# A nanobody interface with a PEP-CTERM sorting domain-containing protein

The target is a PEP-CTERM sorting domain-containing protein from Aetokthonos hydrillicola. The site combines strands and loops, mixing hydrophobic side chains with glycines, serines and asparagines.

Target sequence: MMNTSKFSCLAGILVALGLLSNIKPADAITFNFSTTINGLNYSGTLDFASTGTNLAPLLNSNTVLTQYQGNTVNSTAASFVGSPKFDVTASTLTIASNGGLTYSSGQTLGFLSLSSIQDSSNFNSATATFTPVPFEFSPLEGMGLGLPLFIGVRILKKRNALKKSSRELQEITN

Starting nanobody: QVQLVESGGGLVQPGRSLRLSCAASGYDGDIFLMAWYRQAPGKQRELVASINYDGRTKYADSVKGRFTISRDNGKNTVYLQMNSLKPEDTAVYYCNVNEPEYWGQGTQVTVSS

This is the structural model for those sequences.
């Protein structure tokens, strides 16, 4: 006879593990891209599970086309065309292997060497700018993922405390 | 090292057909964009046709309806079927991948009676 308490505990653990398995690694990073092709704006984001070389972007809600041919859109990348690969650091994104993304609304962009983006529908292209999306602060203190953030904040608070103490000493000696 | 090898050129009479092939080797990964360009004596190199990995194509106005570009992604090979050839199509035809990155050595096509 199986214990219902053990069954409930196992179900809770599996749900918790499932939720944790969906959390991005600590070095996950998203980049904005933007360009103007024949006077029309293109922009979006590319999401990566980590930094590294020859990485494909994740096909998720953070890999998205937000402007296409000057129009605002919200179109998630749905598939690769070829094998687009990137070299990813904390601050830079470089195309390592040319390829494309087809978005859910049917648009396709090519990501080609020399940081070019091509609109597949008309073969026009332009150099694009890739910039990291600022790290989204999520309070992950209990998981150890927030340690670098807390170190930075503690250093800033310590400097401010030192400045305040210095001003207070100056007032006392007057 | 990436190498592009064109084949299928030759001398043909007007109105006849030729099929060009270009095999890419040494490229790491799939090729997104493949194209054919041509250069006639005394002229600048010009786009003839291009094809994306997903099969979308673009043609020069002078060849629309006569030429068909196609590709075999499993072989990284691009083809140009040239029908109803005219003397004006005489040129060296070049294979190109991921414009402007890699070029073949070219294959001569001569259309004359």
């Amino acid at each position: 006879m199986m214990n219902t308490s053990k069954f409930s505990c196992l179900a809770g653990i599996l749900v918790a593990l499932g939720l944790l398995s969906n959390i991005k690694p600590a070095d996950a990073i998203t980049f904005n891209f933007s360009t103007t092709i024949n006077g029309l704006n293109y922009s979006g984001t590319l999401d990566f599970a980590s930094t590294g070389t020859n990485l494909a972007p994740l096909l998720n809600s953070n890999t998205v086309l937000t402007q296409y041919q000057g129009n605002t859109v919200n179109s998630t990348a749905a598939s690769f065309v070829g094998s687009p690969k990137f070299d990813v650091t904390a601050s830079t994104l470089t195309i390592a292997s040319n390829g494309g993304l087809t978005y859910s609304s049917g648009q396709t962009l090519g990501f080609l060497s020399l940081s070019s983006i091509q609109d597949s529908s008309n073969f026009n292209s332009a150099t694009a700018t890739f910039t990291p999306v600022p790290f989204e602060f999520s309070p992950l203190e209990g998981m150890g993922l927030g340690l670098p953030l807390f170190i930075g904040v503690r250093i800033l608070k310590k400097r401010n405390a030192l400045k305040k103490s210095s001003r207070e000493l100056q007032e006392i000696t007057n | 090292q990436v190498q592009l090898v064109e084949s299928g050129g030759g001398l043909v009479q007007p109105g006849r057909s030729l099929r060009l092939s270009c095999a890419a080797s040494g490229y790491d990964g799939d090729i997104f964009l493949m194209a054919w360009y041509r250069q006639a004596p005394g002229k600048q190199r010009e786009l003839v046709a291009s094809i994306n990995y997903d099969g979308r194509t673009k043609y020069a106005d002078s060849v629309k309806g006569r030429f068909t570009i196609s590709r075999d992604n499993g072989k990284n090979t691009v083809y140009l079927q040239m029908n109803s050839l005219k003397p004006e199509d005489t040129a060296v035809y070049y294979c190109n991948v991921n414009e402007p990155e890699y070029w073949g050595q070219g294959t001569q096509v001569t259309v004359s009676s």

Numbering is sequential along each chain and follows no antibody scheme. Initially, binder F32 in CDR1 lies against target V81, G99, G100, G110 and L112, while binder L33, S50, N52 and K58 surround target F123. All structures and changes in binding are computed, and none is confirmed by measurement. Each design modifies the running best, at first the starting nanobody, and only improvements are carried forward.

## CDR1 and CDR2 around target V81 and F123

With N52S, Y53A and R56L in place, the binder is predicted to fall far below the running best. Binder N52 had hydrogen-bonded to target S120 and Y53 had covered target V81 and G82, while R56 was peripheral. No reliable pose emerges, but shortening the first two plausibly sacrifices their contacts.

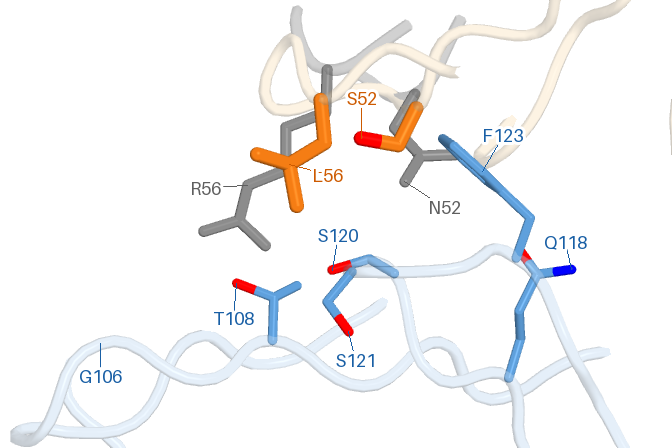
R56L and N52S near target S120 and F123, with old side chains gray, new ones orange and target residues blue. Each close-up shows one of several predicted models, with close polar atoms joined by dashes; a bond that most other predictions lack is treated as absent in the text.

Computed against the running best, F32A, D54V and K58H are strongly negative for binding. Alanine removes the ring between target V81 and L112, histidine shortens a side chain resting on target F123, and valine replaces a carboxylate near target S120. Lost packing is a likely cause, although the new arrangement is uncertain.

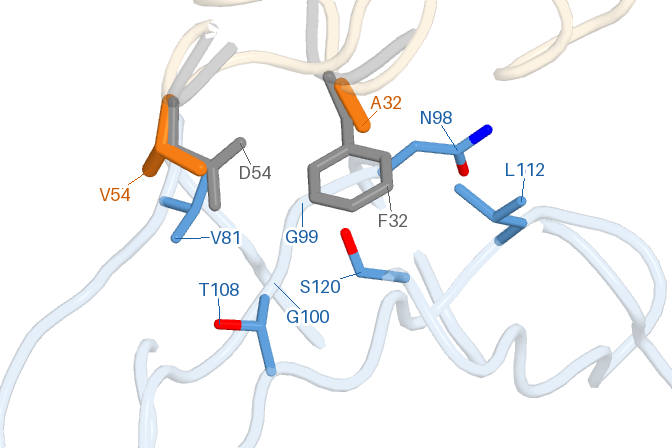
F32A and D54V laid onto the earlier pose, near target V81, L112 and S120.

For L33Q and Y53W, binding is expected to fall. Glutamine makes a neighbor of target F123 polar, and tryptophan enlarges the ring that met target V81 and G82. Either could fit poorly, but the binder cannot be placed well enough to tell.

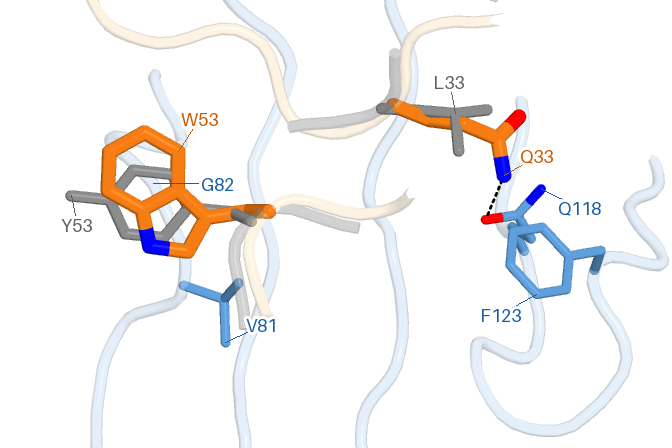
Y53W and L33Q near target V81, G82 and F123.

Together, F32L, D54E and R56Y are predicted to destabilize the complex greatly, leaving its geometry unresolved. Leucine stays hydrophobic but lacks the flat face that may suit the target's glycines. The other substitutions alter binder residues that only grazed the region around target S120.

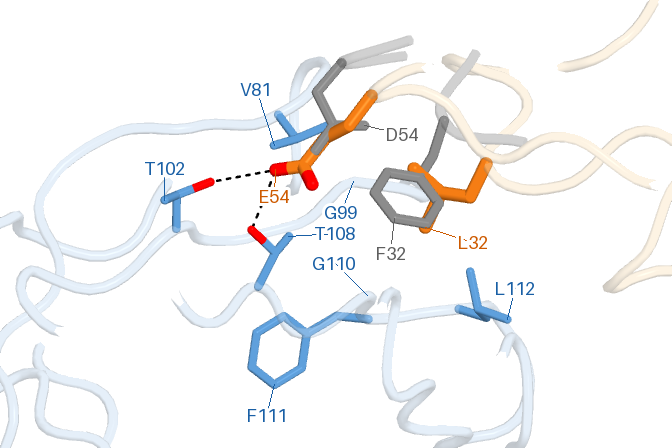
F32L and D54E near target V81, T108, G110 and L112.

## The target loop from S120 to N122 and its neighbors

Engineered into the running best, R56N and T57I tighten predicted binding considerably. Where arginine made only glancing contact, binder N56 hydrogen-bonds to the backbone of target S120 and S121 and rests against S121, N122 and F123. A short amide may suit this exposed backbone, although the two substitutions are not tested separately. Binder position 57 remains marginal, while F32 exchanges target G99 and G100 for T108, Q118 and S120. This design becomes the running best.

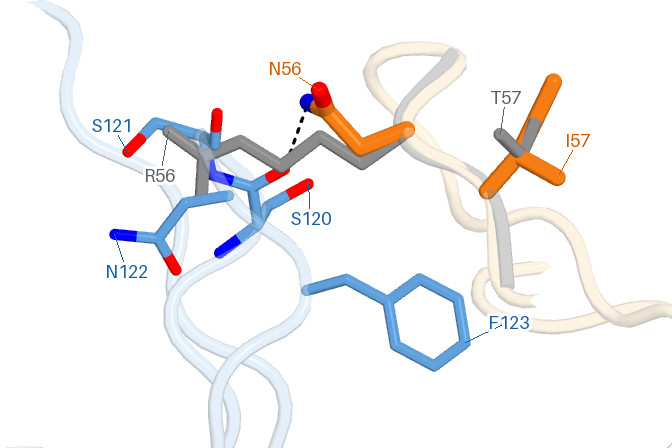
R56N and T57I beside target S120 to F123, with the old binder laid onto the new pose.

N52L with D54E is classed as strongly affinity-reducing in the prediction. Binder L52 still touches target S120 and F123 but loses the hydrogen bonds to Q118 and the S120 backbone. Binder E54 leaves target S120 to bond with T102 and T108, and the pose shifts. The new bonds apparently do not compensate for a looser hold on the loop.

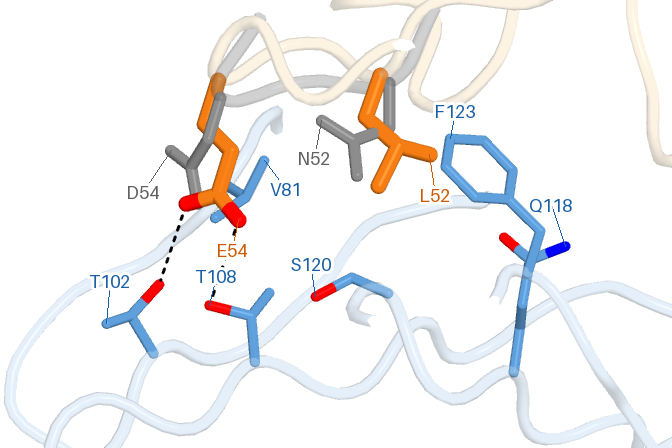
D54E and N52L near target T102, T108 and S120, with the old binder laid onto the new pose.

With L33K, I57T and P100G in place, the modelled binder outbinds the running best. Binder K33 lies against target F123 as leucine did, perhaps through its aliphatic stem. The restored T57 remains marginal, and G100 gives up proline's faint contact with target S97. Elsewhere, binder Y53, N98 and E99 gain packing on target T108, N98 and L112, respectively, while binder N52 loses its bond to target Q118 and binder E99 leaves target N98. Glycine may let CDR3 resettle, but no substitution is isolated. All three are carried forward.

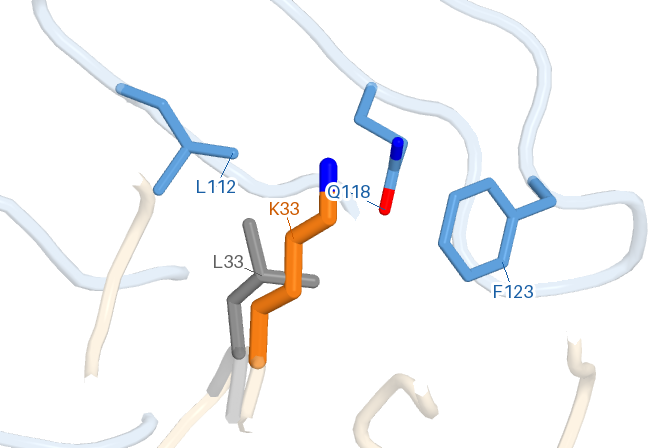
L33K near target L112, Q118 and F123.

## The three CDRs across target V81, N98 and F123

The computed outcome of K58P and E101L is strongly negative for binding. Binder K58 had flanked target F123, and E101 had hydrogen-bonded to the backbone of target N98. Leucine's side chain cannot make that bond, and proline may distort the binder's backbone, though no dependable structure confirms this.

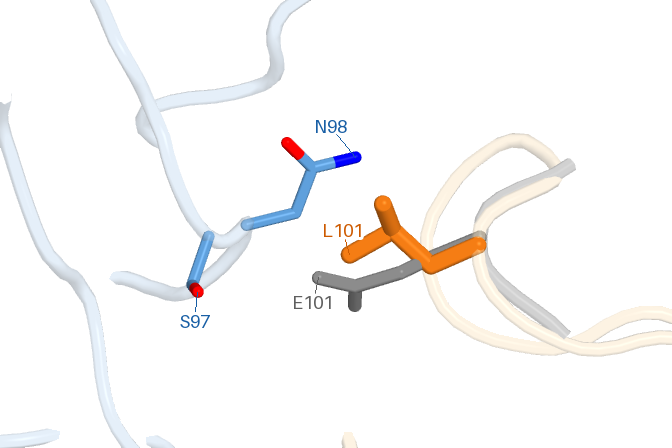
E101L laid onto the earlier pose, near target S97 and N98.

For D30W, N52W and E101H, binding is expected to fall steeply. The original residues bonded to the target backbone at G82, S120 and N98, respectively, binder D30 through its own backbone. The new contacts are unknown, but bulky rings may crowd these close approaches.

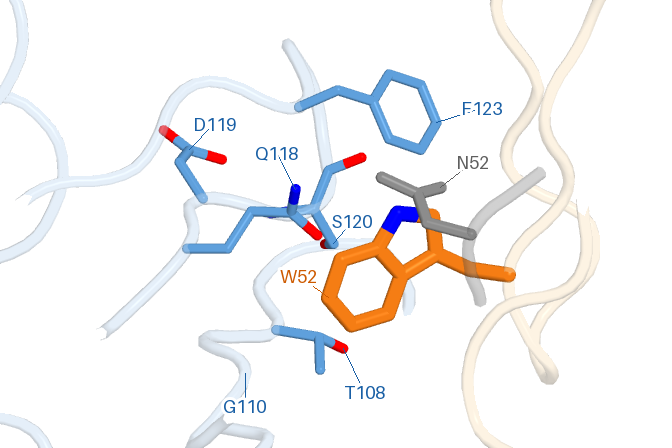
N52W near target Q118, S120 and F123.

The predicted outcome of I31W, F32L and S50V is a much less stable complex, with no settled pose. Binder F32 had spanned the target from V81 to S120, S50 had met target F123, and I31 only brushed target V81. Leucine may underfill its site while the other two add unwanted bulk.

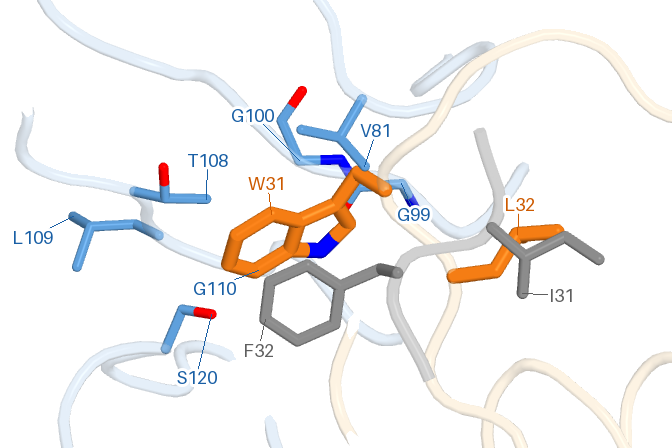
F32L and I31W laid onto the earlier pose, near target V81, T108 and G110.

Introduced into the running best, F32H and E101L greatly loosen predicted binding. Histidine offers a smaller, more polar ring to the patch around target V81 and L112, and leucine again removes the group that bonded to target N98. Both could matter, though the binder's placement is unclear.

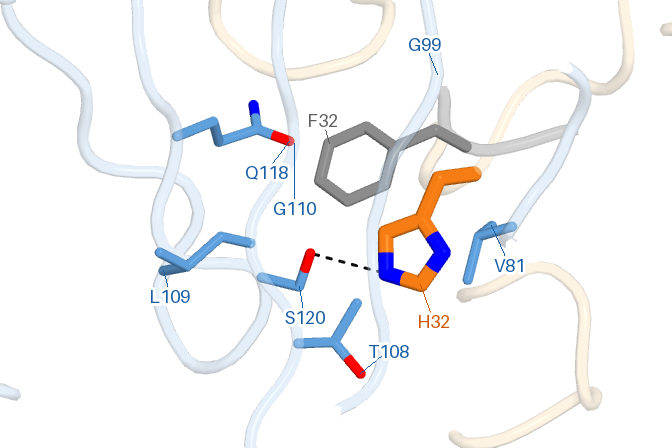
F32H near target V81, T108, L109 and G110.

K33Q, Y53E and T57D are predicted to be strongly affinity-reducing. Binder K33 had rested on target F123, which T57 scarcely reached, and Y53 had covered target V81 and T108. Without a trustworthy pose, one can only infer a cost from losing the ring and adding negative charge near binder D54.

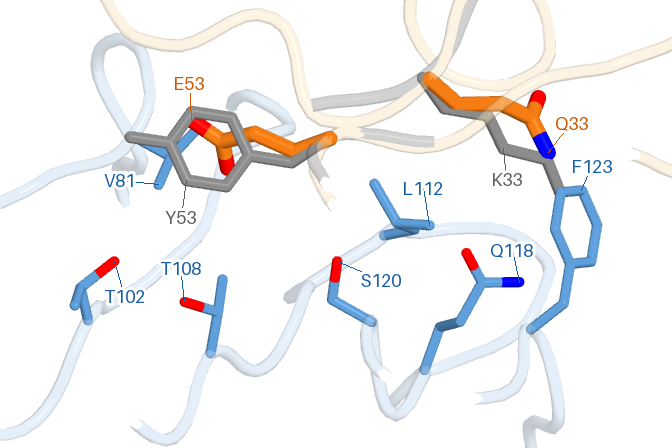
Y53E and K33Q laid onto the earlier pose, near target V81, T108 and F123.

Carrying S50Q and I51Y, the binder is predicted to underperform the running best by a wide margin. Binder S50 had sat against target F123, with I51 hardly involved. Larger side chains may crowd that ring or disturb the base of CDR2, but their positions are not established.

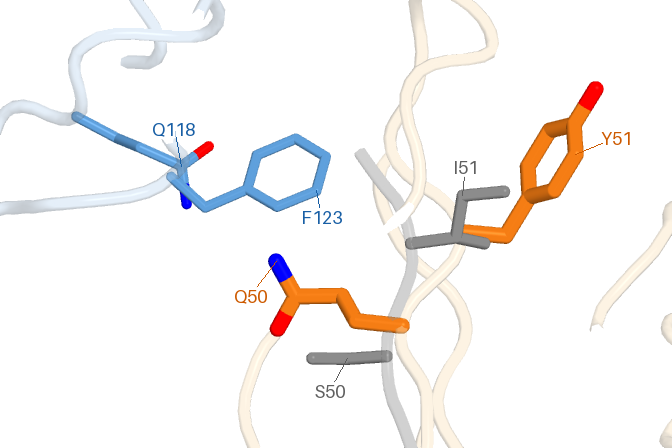
S50Q and I51Y near target Q118 and F123.

## Contacts around target G82, S115 and S120

Computed against the running best, G29E and D54Q are markedly unfavorable for binding. Unlike glycine, binder E29 packs against target G82 and bonds to S83. Binder Q54 keeps aspartate's bonds to target S120 and adds one to the S121 backbone. Binder Y27 and Y53 lose packing on target G82 and T108, respectively, but the contacts do not readily explain so large a decline.

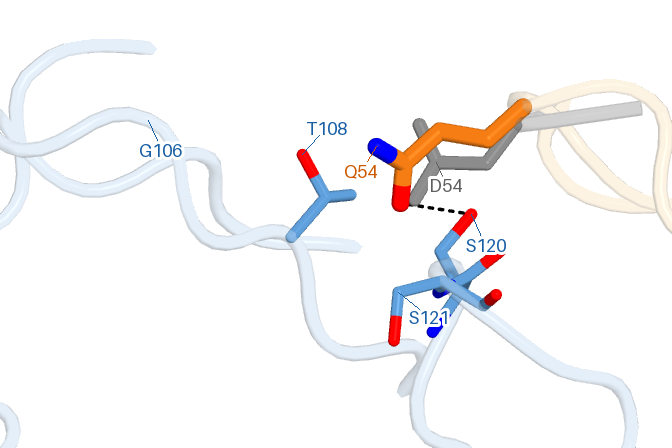
D54Q near target T108, S120 and S121, with the old binder laid onto the new pose.

For S50N, T57R and E101D, binding is expected to drop sharply. Binder positions 50 and 57 meet target F123 much as before, but D101 loses its hold on target N98, perhaps because aspartate is too short. Binder F32 also trades target L109 and Q118 for G99.

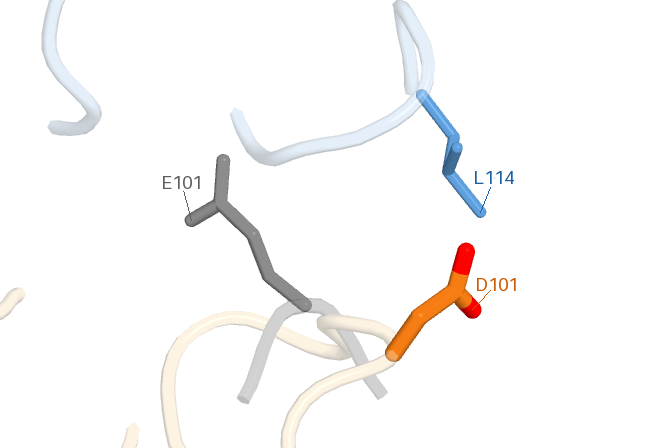
E101D and target L114, with the old binder laid onto the new pose.

D28T, I31S and F32A greatly destabilize the modelled complex, which has no well-defined pose. Binder D28 and I31 had only skimmed the target between V81 and S83. Alanine cannot reproduce the broad packing of binder F32, a plausible cause that this design does not isolate.

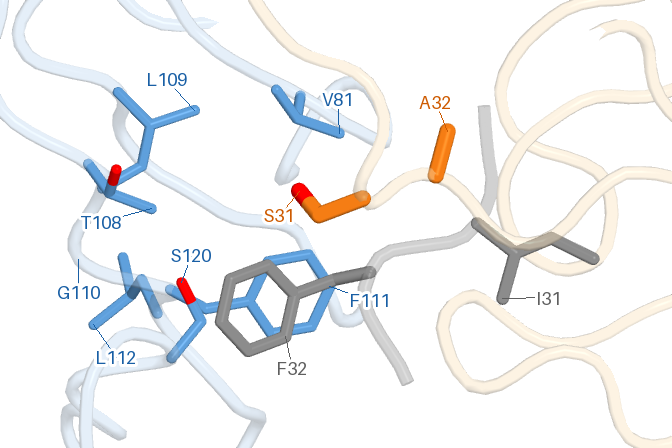
F32A and I31S near target V81, G110 and L112.

Built into the running best, N98H and E99V substantially weaken predicted binding. Binder H98 preserves the packing and backbone bond with target N98. Binder V99, however, loses glutamate's packing on target L112 and L114 and its hydrogen bonds to S115, suggesting that both reach and polarity matter here.

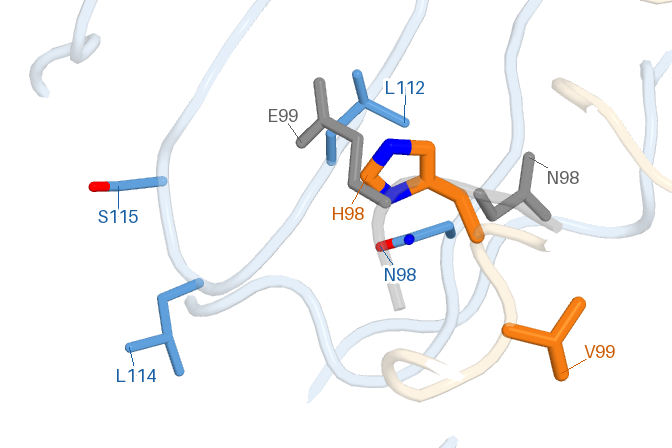
Binder N98H and E99V near target N98, L112, L114 and S115.

The prediction classes N52T with D54L as strongly affinity-reducing. Both original residues hydrogen-bonded to target S120. The new geometry is uncertain, but threonine may lack asparagine's reach, and leucine has no polar side chain to offer.

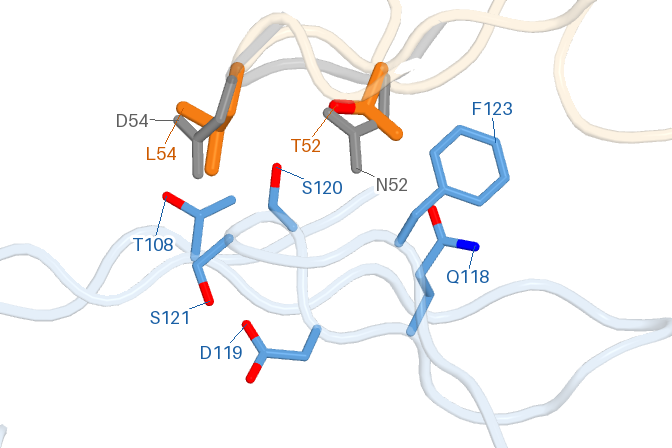
D54L and N52T laid onto the earlier pose, near target S120, S121 and F123.

## The interface as a whole

The best design carries L33K, R56N and P100G. It is predicted to bind far better than the starting nanobody, and its interface is modelled with confidence.

Final sequence: QVQLVESGGGLVQPGRSLRLSCAASGYDGDIFKMAWYRQAPGKQRELVASINYDGNTKYADSVKGRFTISRDNGKNTVYLQMNSLKPEDTAVYYCNVNEGEYWGQGTQVTVSS

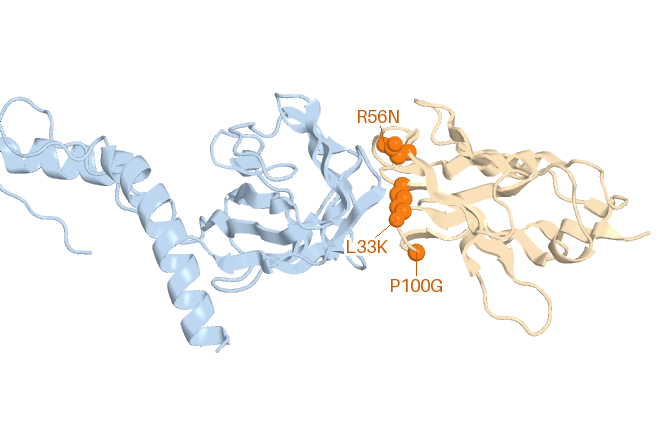
The final complex, with the target pale blue, the binder pale orange and side chains that differ from the start as orange spheres.

Because substitutions always come in groups, preferences at single positions remain inferences. The predictions favor phenylalanine at binder position 32, against target V81, G110 and L112, with Y53 alongside on target V81 and T108. They favor short polar side chains, binder N52, D54 and N56, for hydrogen bonding to the target loop at S120 and S121, and a small S50 with K33 and K58 around target F123. In CDR3 they favor long glutamates on either side of G100, with E99 reaching target S115 and E101 the backbone of target N98.

The predictions argue against replacing either aromatic ring, enlarging binder position 50, lengthening position 54, or making these polar contacts hydrophobic.